Biochemist: The target is a bacterial lipocalin-like domain-containing protein, with this sequence: MKHYALILVTFLVFSCSADPKTYIEHINGYWEIEEVTLHNGEKKAYNYNDTIDYFEINDSLNGFRKKLKPNFSGTFETSKDVENIKLVLENDSLNIYYTTPFSKWKETVLLATKEQLKIVNQNKHVYLYKRYQPLDLD

The starting design is an 80-residue minibinder: SPLYLDPRLVNVLQFLLPKFKREVKEQGLPGEVDGPEEDVVRAVFRMFLAQFKVEESELTEKQRNRVKDTLRFVIREYRQ

Predicted structure:
């Protein structure tokens, strides 16, 4: 039946996508927002944002996310906005569970490579990040 | 003669110039985004230094001039 061939092709395409477990090794570091896609498909591009996201995850898949403001000295202004995170592989997805004193929420990693991070929130907004590159005046 | 425009520096300054306009309007700060070009350059250059937590003396004259020349370009484009 032709619908079995379509279903098989669909599964093969998804099977050729990266295994979510492989995303874990790429999450750590400094990320700047490139684009947000809203739940209705509307896109907002970012040429520059004055804050970046920093992820630090240990081997037990626990860590934090922090908002930083870069400076020229190669350091970052430390933000008080620290979210504790835990990564969980569940239902063939990599989820990020965030905890602050006031709230808890979840996001799902859609893609993580050396150069890109894509995350969807529970409102179906998709955040596309690129690696942070510092400003160089030379 | 050749003006090299670093896209990242242009993007930073394109972010700061509208921010200056908002702060002048909302906070009653001296100056106007439509004022003399060099007054705008001075004000936004100070915002640039504050944005990156850098003292003016930490930049070379060449680096300061590159920022200011790029800023003059951005101001002229903004006013069109």
């Amino acid at each position: 039946m032709k619908h079995y061939a379509l279903i098989l092709v669909t599964f093969l395409v998804f099977s050729c996508s990266a295994d979510p477990k492989t995303y874990i090794e790429h999450i750590n570091g400094y990320w700047e927002i490139e684009e947000v896609t809203l739940h209705n498909g509307e896109k907002k591009a970012y040429n520059y944002n004055d804050t970046i996201d920093y992820f630090e995850i240990n081997d037990s898949l626990n860590g934090f996310r922090k908002k930083l403001k870069p400076n020229f000295s190669g350091t970052f202004e430390t933000s008080k906005d620290v979210e504790n995170i835990k990564l969980v592989l569940e239902n063939d997805s990599l989820n990020i569970y965030y905890t602050t004193p006031f709230s808890k929420w979840k996001e799902t990693v859609l893609l993580a490579t050396k150069e890109q991070l894509k995350i969807v929130n529970q409102n179906k907004h998709v955040y596309l990040y690129k690696r942070y590159q510092p400003l160089d005046l030379d | 003669s050749p003006l090299y425009l670093d896209p990242r520096l242009v993007n930073v300054l394109q972010f700061l110039l509208p921010k200056f306009k908002r702060e002048v309007k909302e906070q009653g700060l001296p100056g106007e985004v439509d004022g003399p070009e060099e007054d705008v350059v001075r004000a936004v250059f100070r915002m640039f230094l504050a944005q990156f937590k850098v003292e003016e003396s930490e930049l070379t004259e060449k680096q300061r001039n590159r920022v200011k020349d790029t800023l003059r370009f951005v101001i002229r484009e903004y006013r069109q």

Where do they meet?

Structural biologist: At a site built from the target's strand residues E32, K69, P70, N71 and E77, and its loop residues N47 to D50, F72 and Y132 to D138. The binder approaches with helices 1, 3 and 4 and a loop. Every structure and outcome here is computed, not measured.

Biochemist: Take the starting design as the template, meaning the best so far. How does a candidate with R8D/V54P/R66E fare?

Structural biologist: It is predicted to bind far worse, with no reliable pose. In the template, R8 on helix 1 forms a salt bridge with the target's E32, loop residue V54 rests on its F72, and R66 on helix 4 hydrogen-bonds to its L137 backbone. The new acids could be repelled by this acidic site, and proline may distort the loop.

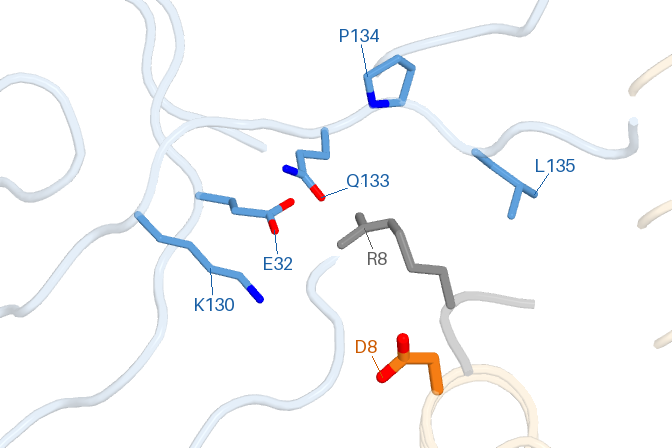
R8D overlaid on the earlier pose near target E32, K130 and Q133, with the old side chain gray, the new one orange and target residues blue. Each close-up shows one of several predicted models, with close polar atoms joined by dashes; only those that persist from model to model count as bonds in the text.

Biochemist: What about F48Y/L59R?

Structural biologist: That is computed to be strongly unfavorable, and placement becomes uncertain. F48 on helix 3 and L59 in the loop both lean on the target's F72. A hydroxyl and a charge plausibly sit badly in that greasy cluster.

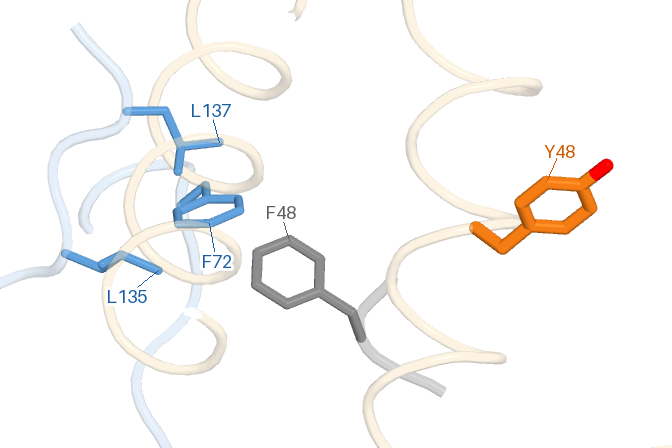
F48Y overlaid on the earlier pose, with target F72, L135 and L137.

Biochemist: And R8K/V67E?

Structural biologist: The pair is expected to hurt badly, leaving no dependable pose. Lysine retains the charge at 8, whereas glutamate replaces a helix 4 valine lying against the target's L137. Burying an acid there could be costly, though the two effects can't be separated.

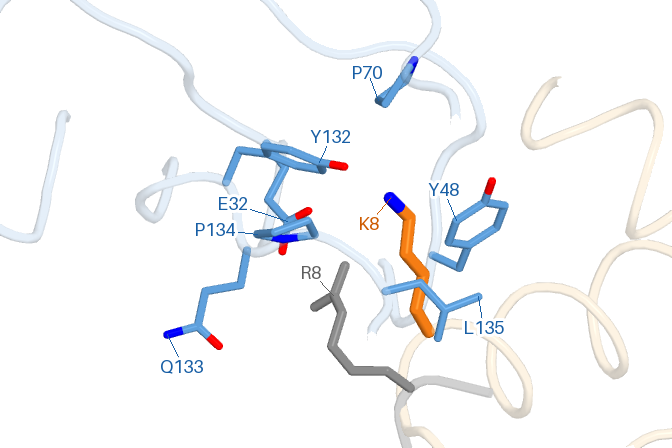
R8K overlaid on the earlier pose, with target E32, Y48 and Q133.

Biochemist: How does R8L/Q63V do?

Structural biologist: Predicted binding is much worse, and the complex is unresolved. Neither hydrophobic side chain can reproduce the original polar links, from R8 to the target's E32 and Q133 backbone, and from Q63 on helix 4 to its D138.

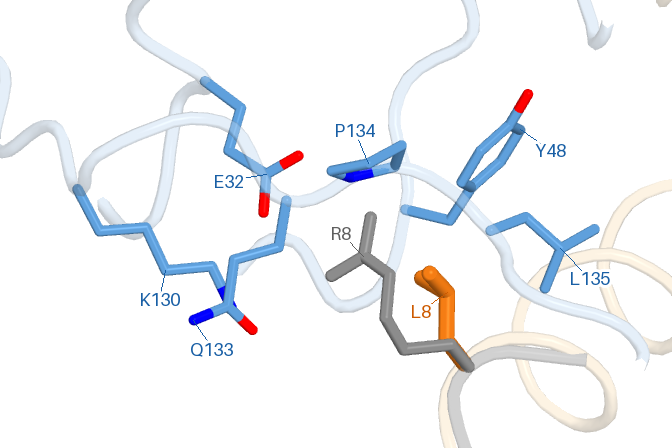
R8L overlaid on the earlier pose, with target E32 and Q133.

Biochemist: What happens with F15M/F52V?

Structural biologist: It is computed to be very unfavorable, without a credible pose. F15 on helix 1 covers the target's Y48 and D50, while F52 on helix 3 covers its F72 and L135. Removing both rings probably leaves too little packing surface.

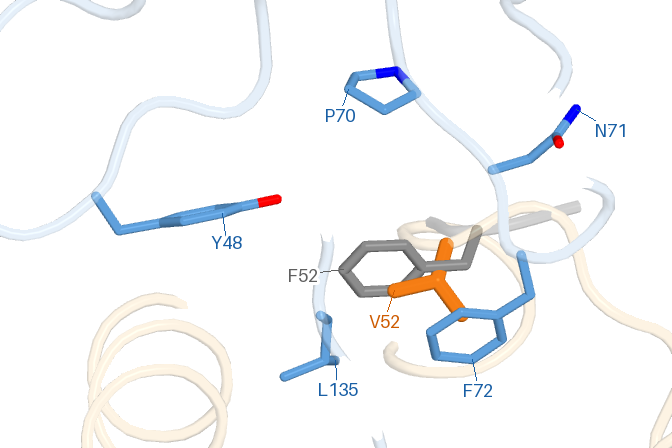
F52V overlaid on the earlier pose, with target F72 and L135.

Biochemist: And F15W/Q51N/K53R?

Structural biologist: This candidate is predicted to bind better and becomes the template. W15 keeps the packing on the target's Y48 and D50. On helix 3, Q51 only grazed Y48, but N51 hydrogen-bonds to it. In the loop, K53 simply lay against the target's E77; R53 forms a salt bridge with it and hydrogen-bonds to the K69 and P70 backbone, as arginine's branched tip allows. Any of the three could contribute.

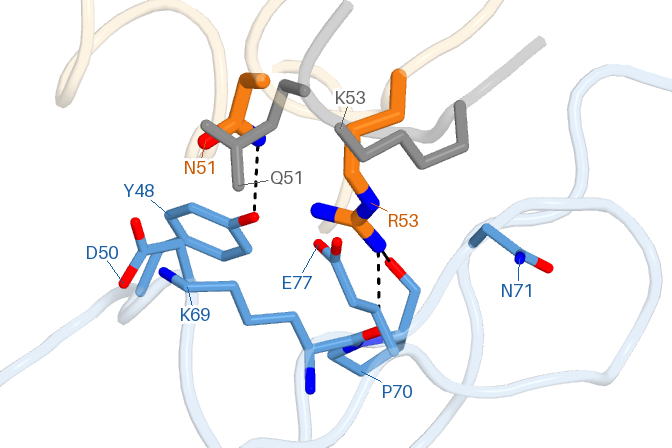
K53R and Q51N, with target Y48, K69, P70 and E77.

Biochemist: What does R8Y/F52N do?

Structural biologist: It is expected to hurt greatly, and no clear pose emerges. R8, now just resting on the target's Q133, loses its charge. Meanwhile, a small polar amide seems a poor replacement for F52's ring against the target's F72 and L135.

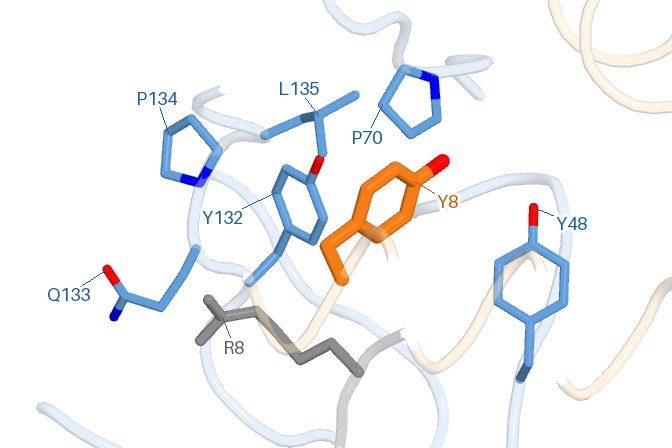
R8Y, with target Y48, Q133 and P134.

Biochemist: How about R8F/N11H?

Structural biologist: The prediction is for far worse binding, with the placement in doubt. Both helix 1 positions acquire rings, which may fit poorly where R8 meets the target's Q133 and N11 meets its N47.

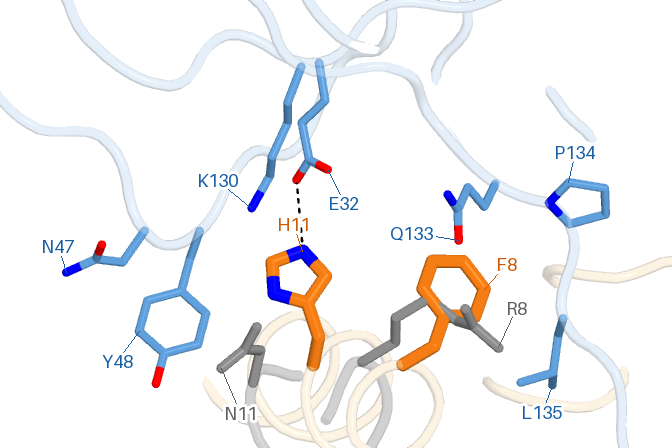
R8F and N11H, with target E32, N47 and Q133.

Biochemist: And N11K/L59Q?

Structural biologist: That is computed to be highly unfavorable and gives no trustworthy pose. A long, charged lysine replaces the compact amide beside the target's N47. Glutamine, like arginine earlier, puts polarity where L59 touches the target's F72, a possible shared cause.

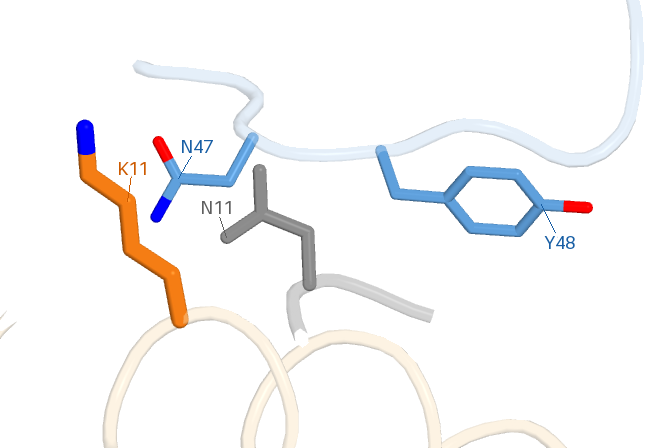
N11K overlaid on the earlier pose, with target N47 and Y48.

Biochemist: What comes of L9I/V12A?

Structural biologist: It is predicted to bind much worse, with no settled pose. On helix 1, L9 fits against the target's L135 and L137, and V12 against its Y48. Isoleucine branches closer to the backbone and alanine is smaller, so the fit may matter as much as hydrophobicity.

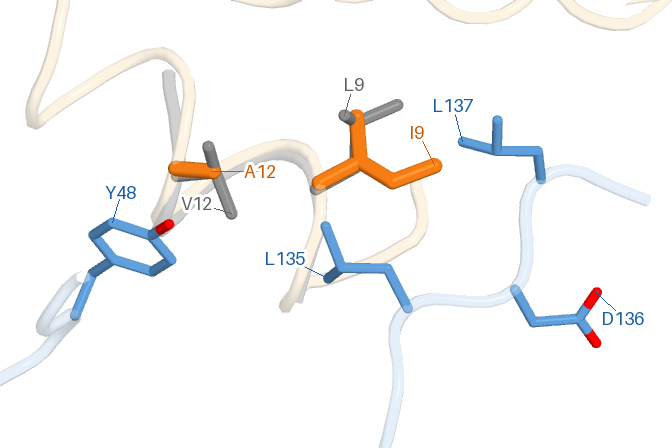
L9I and V12A, with target Y48, L135 and L137.

Biochemist: And R8K/L59R?

Structural biologist: These mutations are expected to hurt severely, and the pose is unreliable. Lysine is a mild change beside the target's Q133, so I suspect the charge replacing L59 against its F72, though neither mutation appears alone.

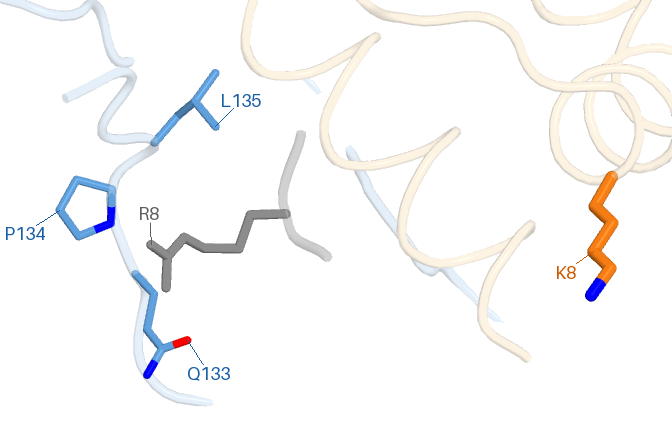
R8K overlaid on the earlier pose, with target Q133, P134 and L135.

Biochemist: What about F48M/F52K?

Structural biologist: The pair is computed to be deeply unfavorable, with no convincing complex. Both phenylalanines pack against the target's F72 and L135. Flexible chains, one of them charged, would presumably cover that hydrophobic patch less well.

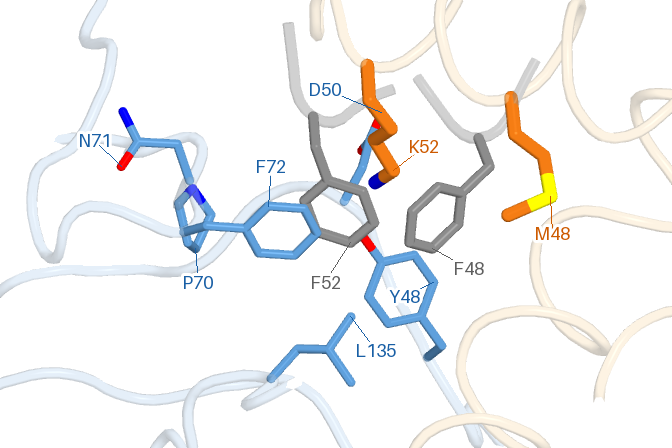
F52K and F48M overlaid on the earlier pose, with target F72 and L135.

Biochemist: How does P30E/G31E fare?

Structural biologist: It is expected to help, and the template takes both mutations. These helix 2 positions have no lasting contact with the target before or after, so contacts don't explain it. Glutamate generally suits a helix better than proline or glycine, which might steady the fold.

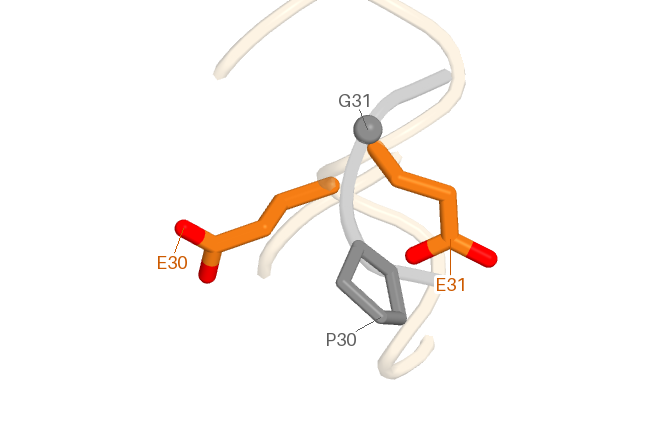
P30E and G31E, with the old binder overlaid on the new pose and no target residue near enough to draw.

Biochemist: And D6N/L29Q?

Structural biologist: Predicted binding is better, so both carry forward. Loop residue D6 only brushed the target's L135 and D136, whereas N6 hydrogen-bonds to the D136 backbone. The amide adds a donor and removes a negative charge near an acid, which may help. Position 29 on helix 2 stays clear of the target, and its share is unknown.

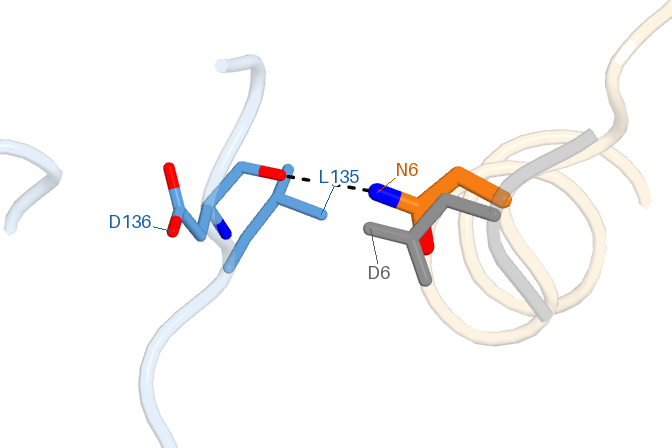
D6N, with target L135 and D136.

Biochemist: What does F52L/R53K give?

Structural biologist: That candidate is predicted to bind far worse. L52 still touches the target's F72, but loses F52's backbone hydrogen bond to it and the packing on L135. K53 makes a salt bridge with the target's E77, yet gives up R53's hydrogen bonds to N71 and the K69 and P70 backbone. The binder's N51 also lets go of the target's Y48. Hydrophobicity and charge alone seem insufficient here.

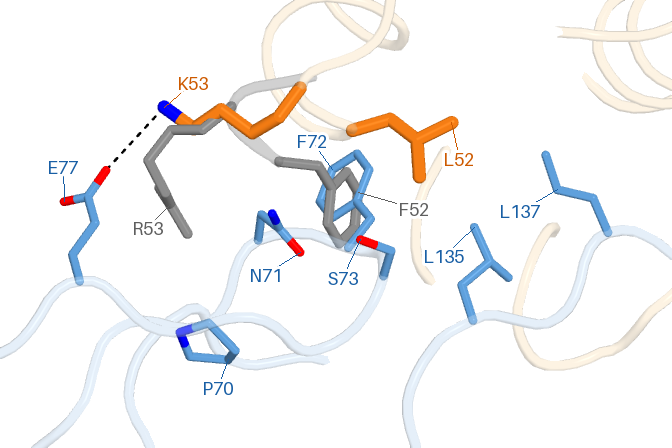
F52L and R53K, with target P70, N71, F72, E77 and L135.

Biochemist: And L9Y/V12M/F52L?

Structural biologist: The combination is computed to be markedly unfavorable, and its pose is uncertain. Larger side chains at 9 and 12 may crowd the target's L135, L137 and Y48, while position 52 again loses its ring beside the target's F72.

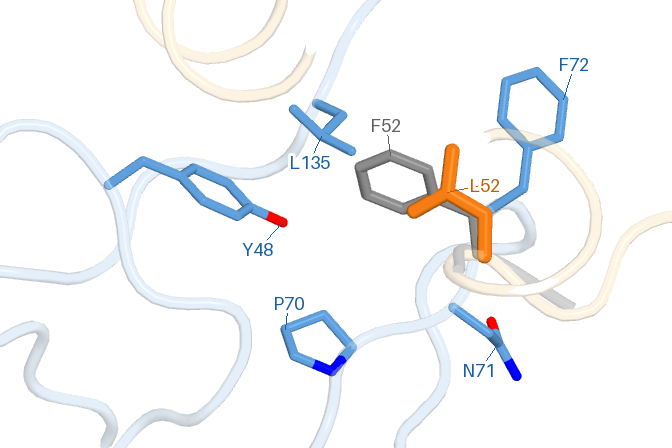
F52L, with target Y48, F72 and L135.

Biochemist: How about R8K/V24A?

Structural biologist: It is predicted to bind better and is the new template. K8 keeps the salt bridge to the target's E32 and the hydrogen bond to its Q133 backbone that R8 makes in the preceding template, and adds packing along Q133, P134 and L135. Position 24 on helix 1 has no stable target contact, and the binder's R53 stops packing on the target's N71. Lysine evidently can fit, which suggests the earlier R8K candidates suffered from V67E and L59R, although their templates differed.

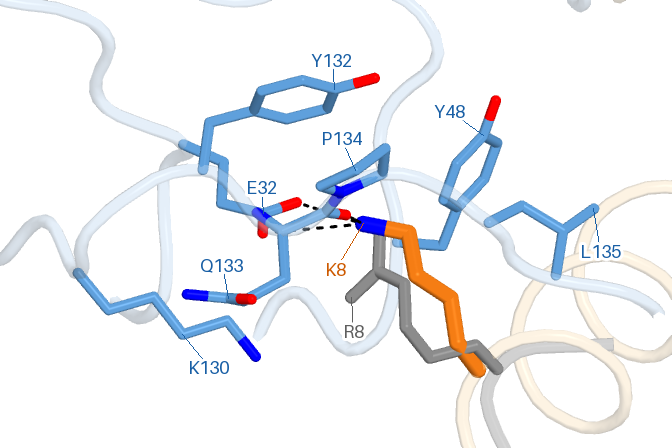
R8K, with target E32, Q133, P134 and L135.

Biochemist: What happens with L9V/F52I?

Structural biologist: Those are expected to hurt a great deal, with no firm pose. Both replacements are smaller and branch near the backbone, so they may fall short of the target's L135 and L137 from position 9, and its F72 and L135 from position 52.

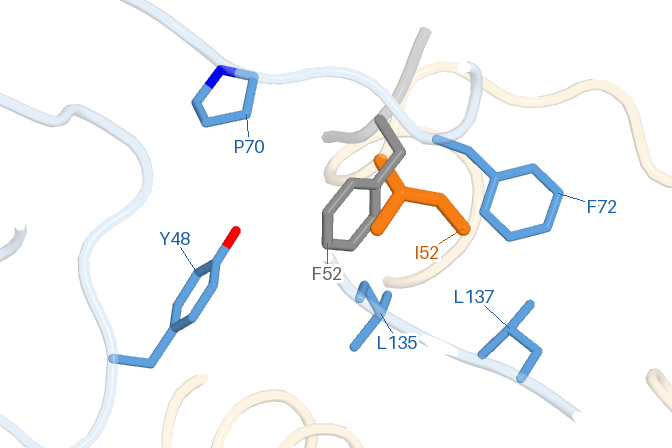
F52I, with target F72, L135 and L137.

Biochemist: And R66L/I75V?

Structural biologist: This is computed to be favorable, and both mutations are kept. L66 packs against the target's L137 as R66 did, perhaps offering a better hydrophobic match. Position 75, also on helix 4, remains off the interface, while the binder's R53 regains its packing on the target's N71. The credit can't be divided.

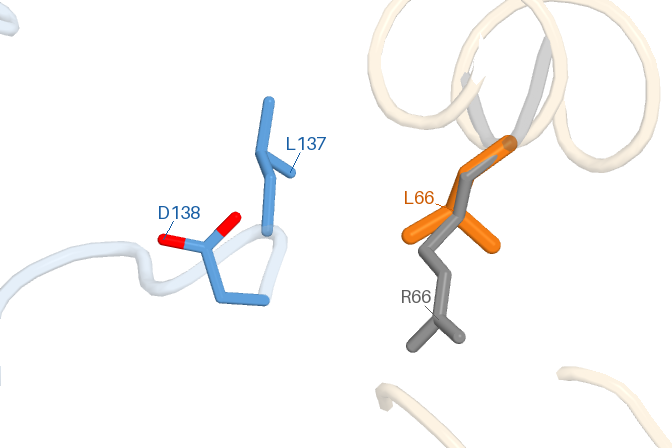
R66L, with target L137 and D138.

Biochemist: Which design is best overall?

Structural biologist: That last candidate, which has a confidently modelled interface and is predicted to bind far better than the start. It carries D6N/R8K/F15W/V24A/L29Q/P30E/G31E/Q51N/K53R/R66L/I75V, giving this sequence: SPLYLNPKLVNVLQWLLPKFKREAKEQGQEEEVDGPEEDVVRAVFRMFLANFRVEESELTEKQRNLVKDTLRFVVREYRQ

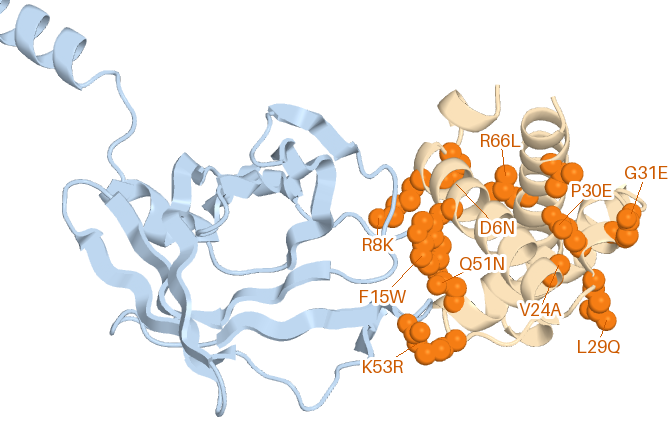
The final complex, with the target pale blue, the binder pale orange and side chains that differ from the start as orange spheres.

Biochemist: So what does this target want from a binder?

Structural biologist: The predictions favor close hydrophobic cover for the target's F72, L135 and L137, supplied by phenylalanines at binder positions 48 and 52 and by aliphatic L9, V54, L59, L66 and V67. At the target's Y48, they favor V12 and a large aromatic at 15.

Around that core, they favor a positive side chain at 8 facing the target's E32, and arginine at 53 reaching its K69 to N71 stretch and E77. Amides at 6, 11, 51 and 63 provide hydrogen bonds to the target's D136, N47, Y48 and D138, respectively.

They disfavor replacing F48 or F52, reshaping L9 or V12, putting polar groups at 59 or an acid at 67, and removing the positive charge at 8. Since mutations always come in groups here, each single-position preference remains an inference.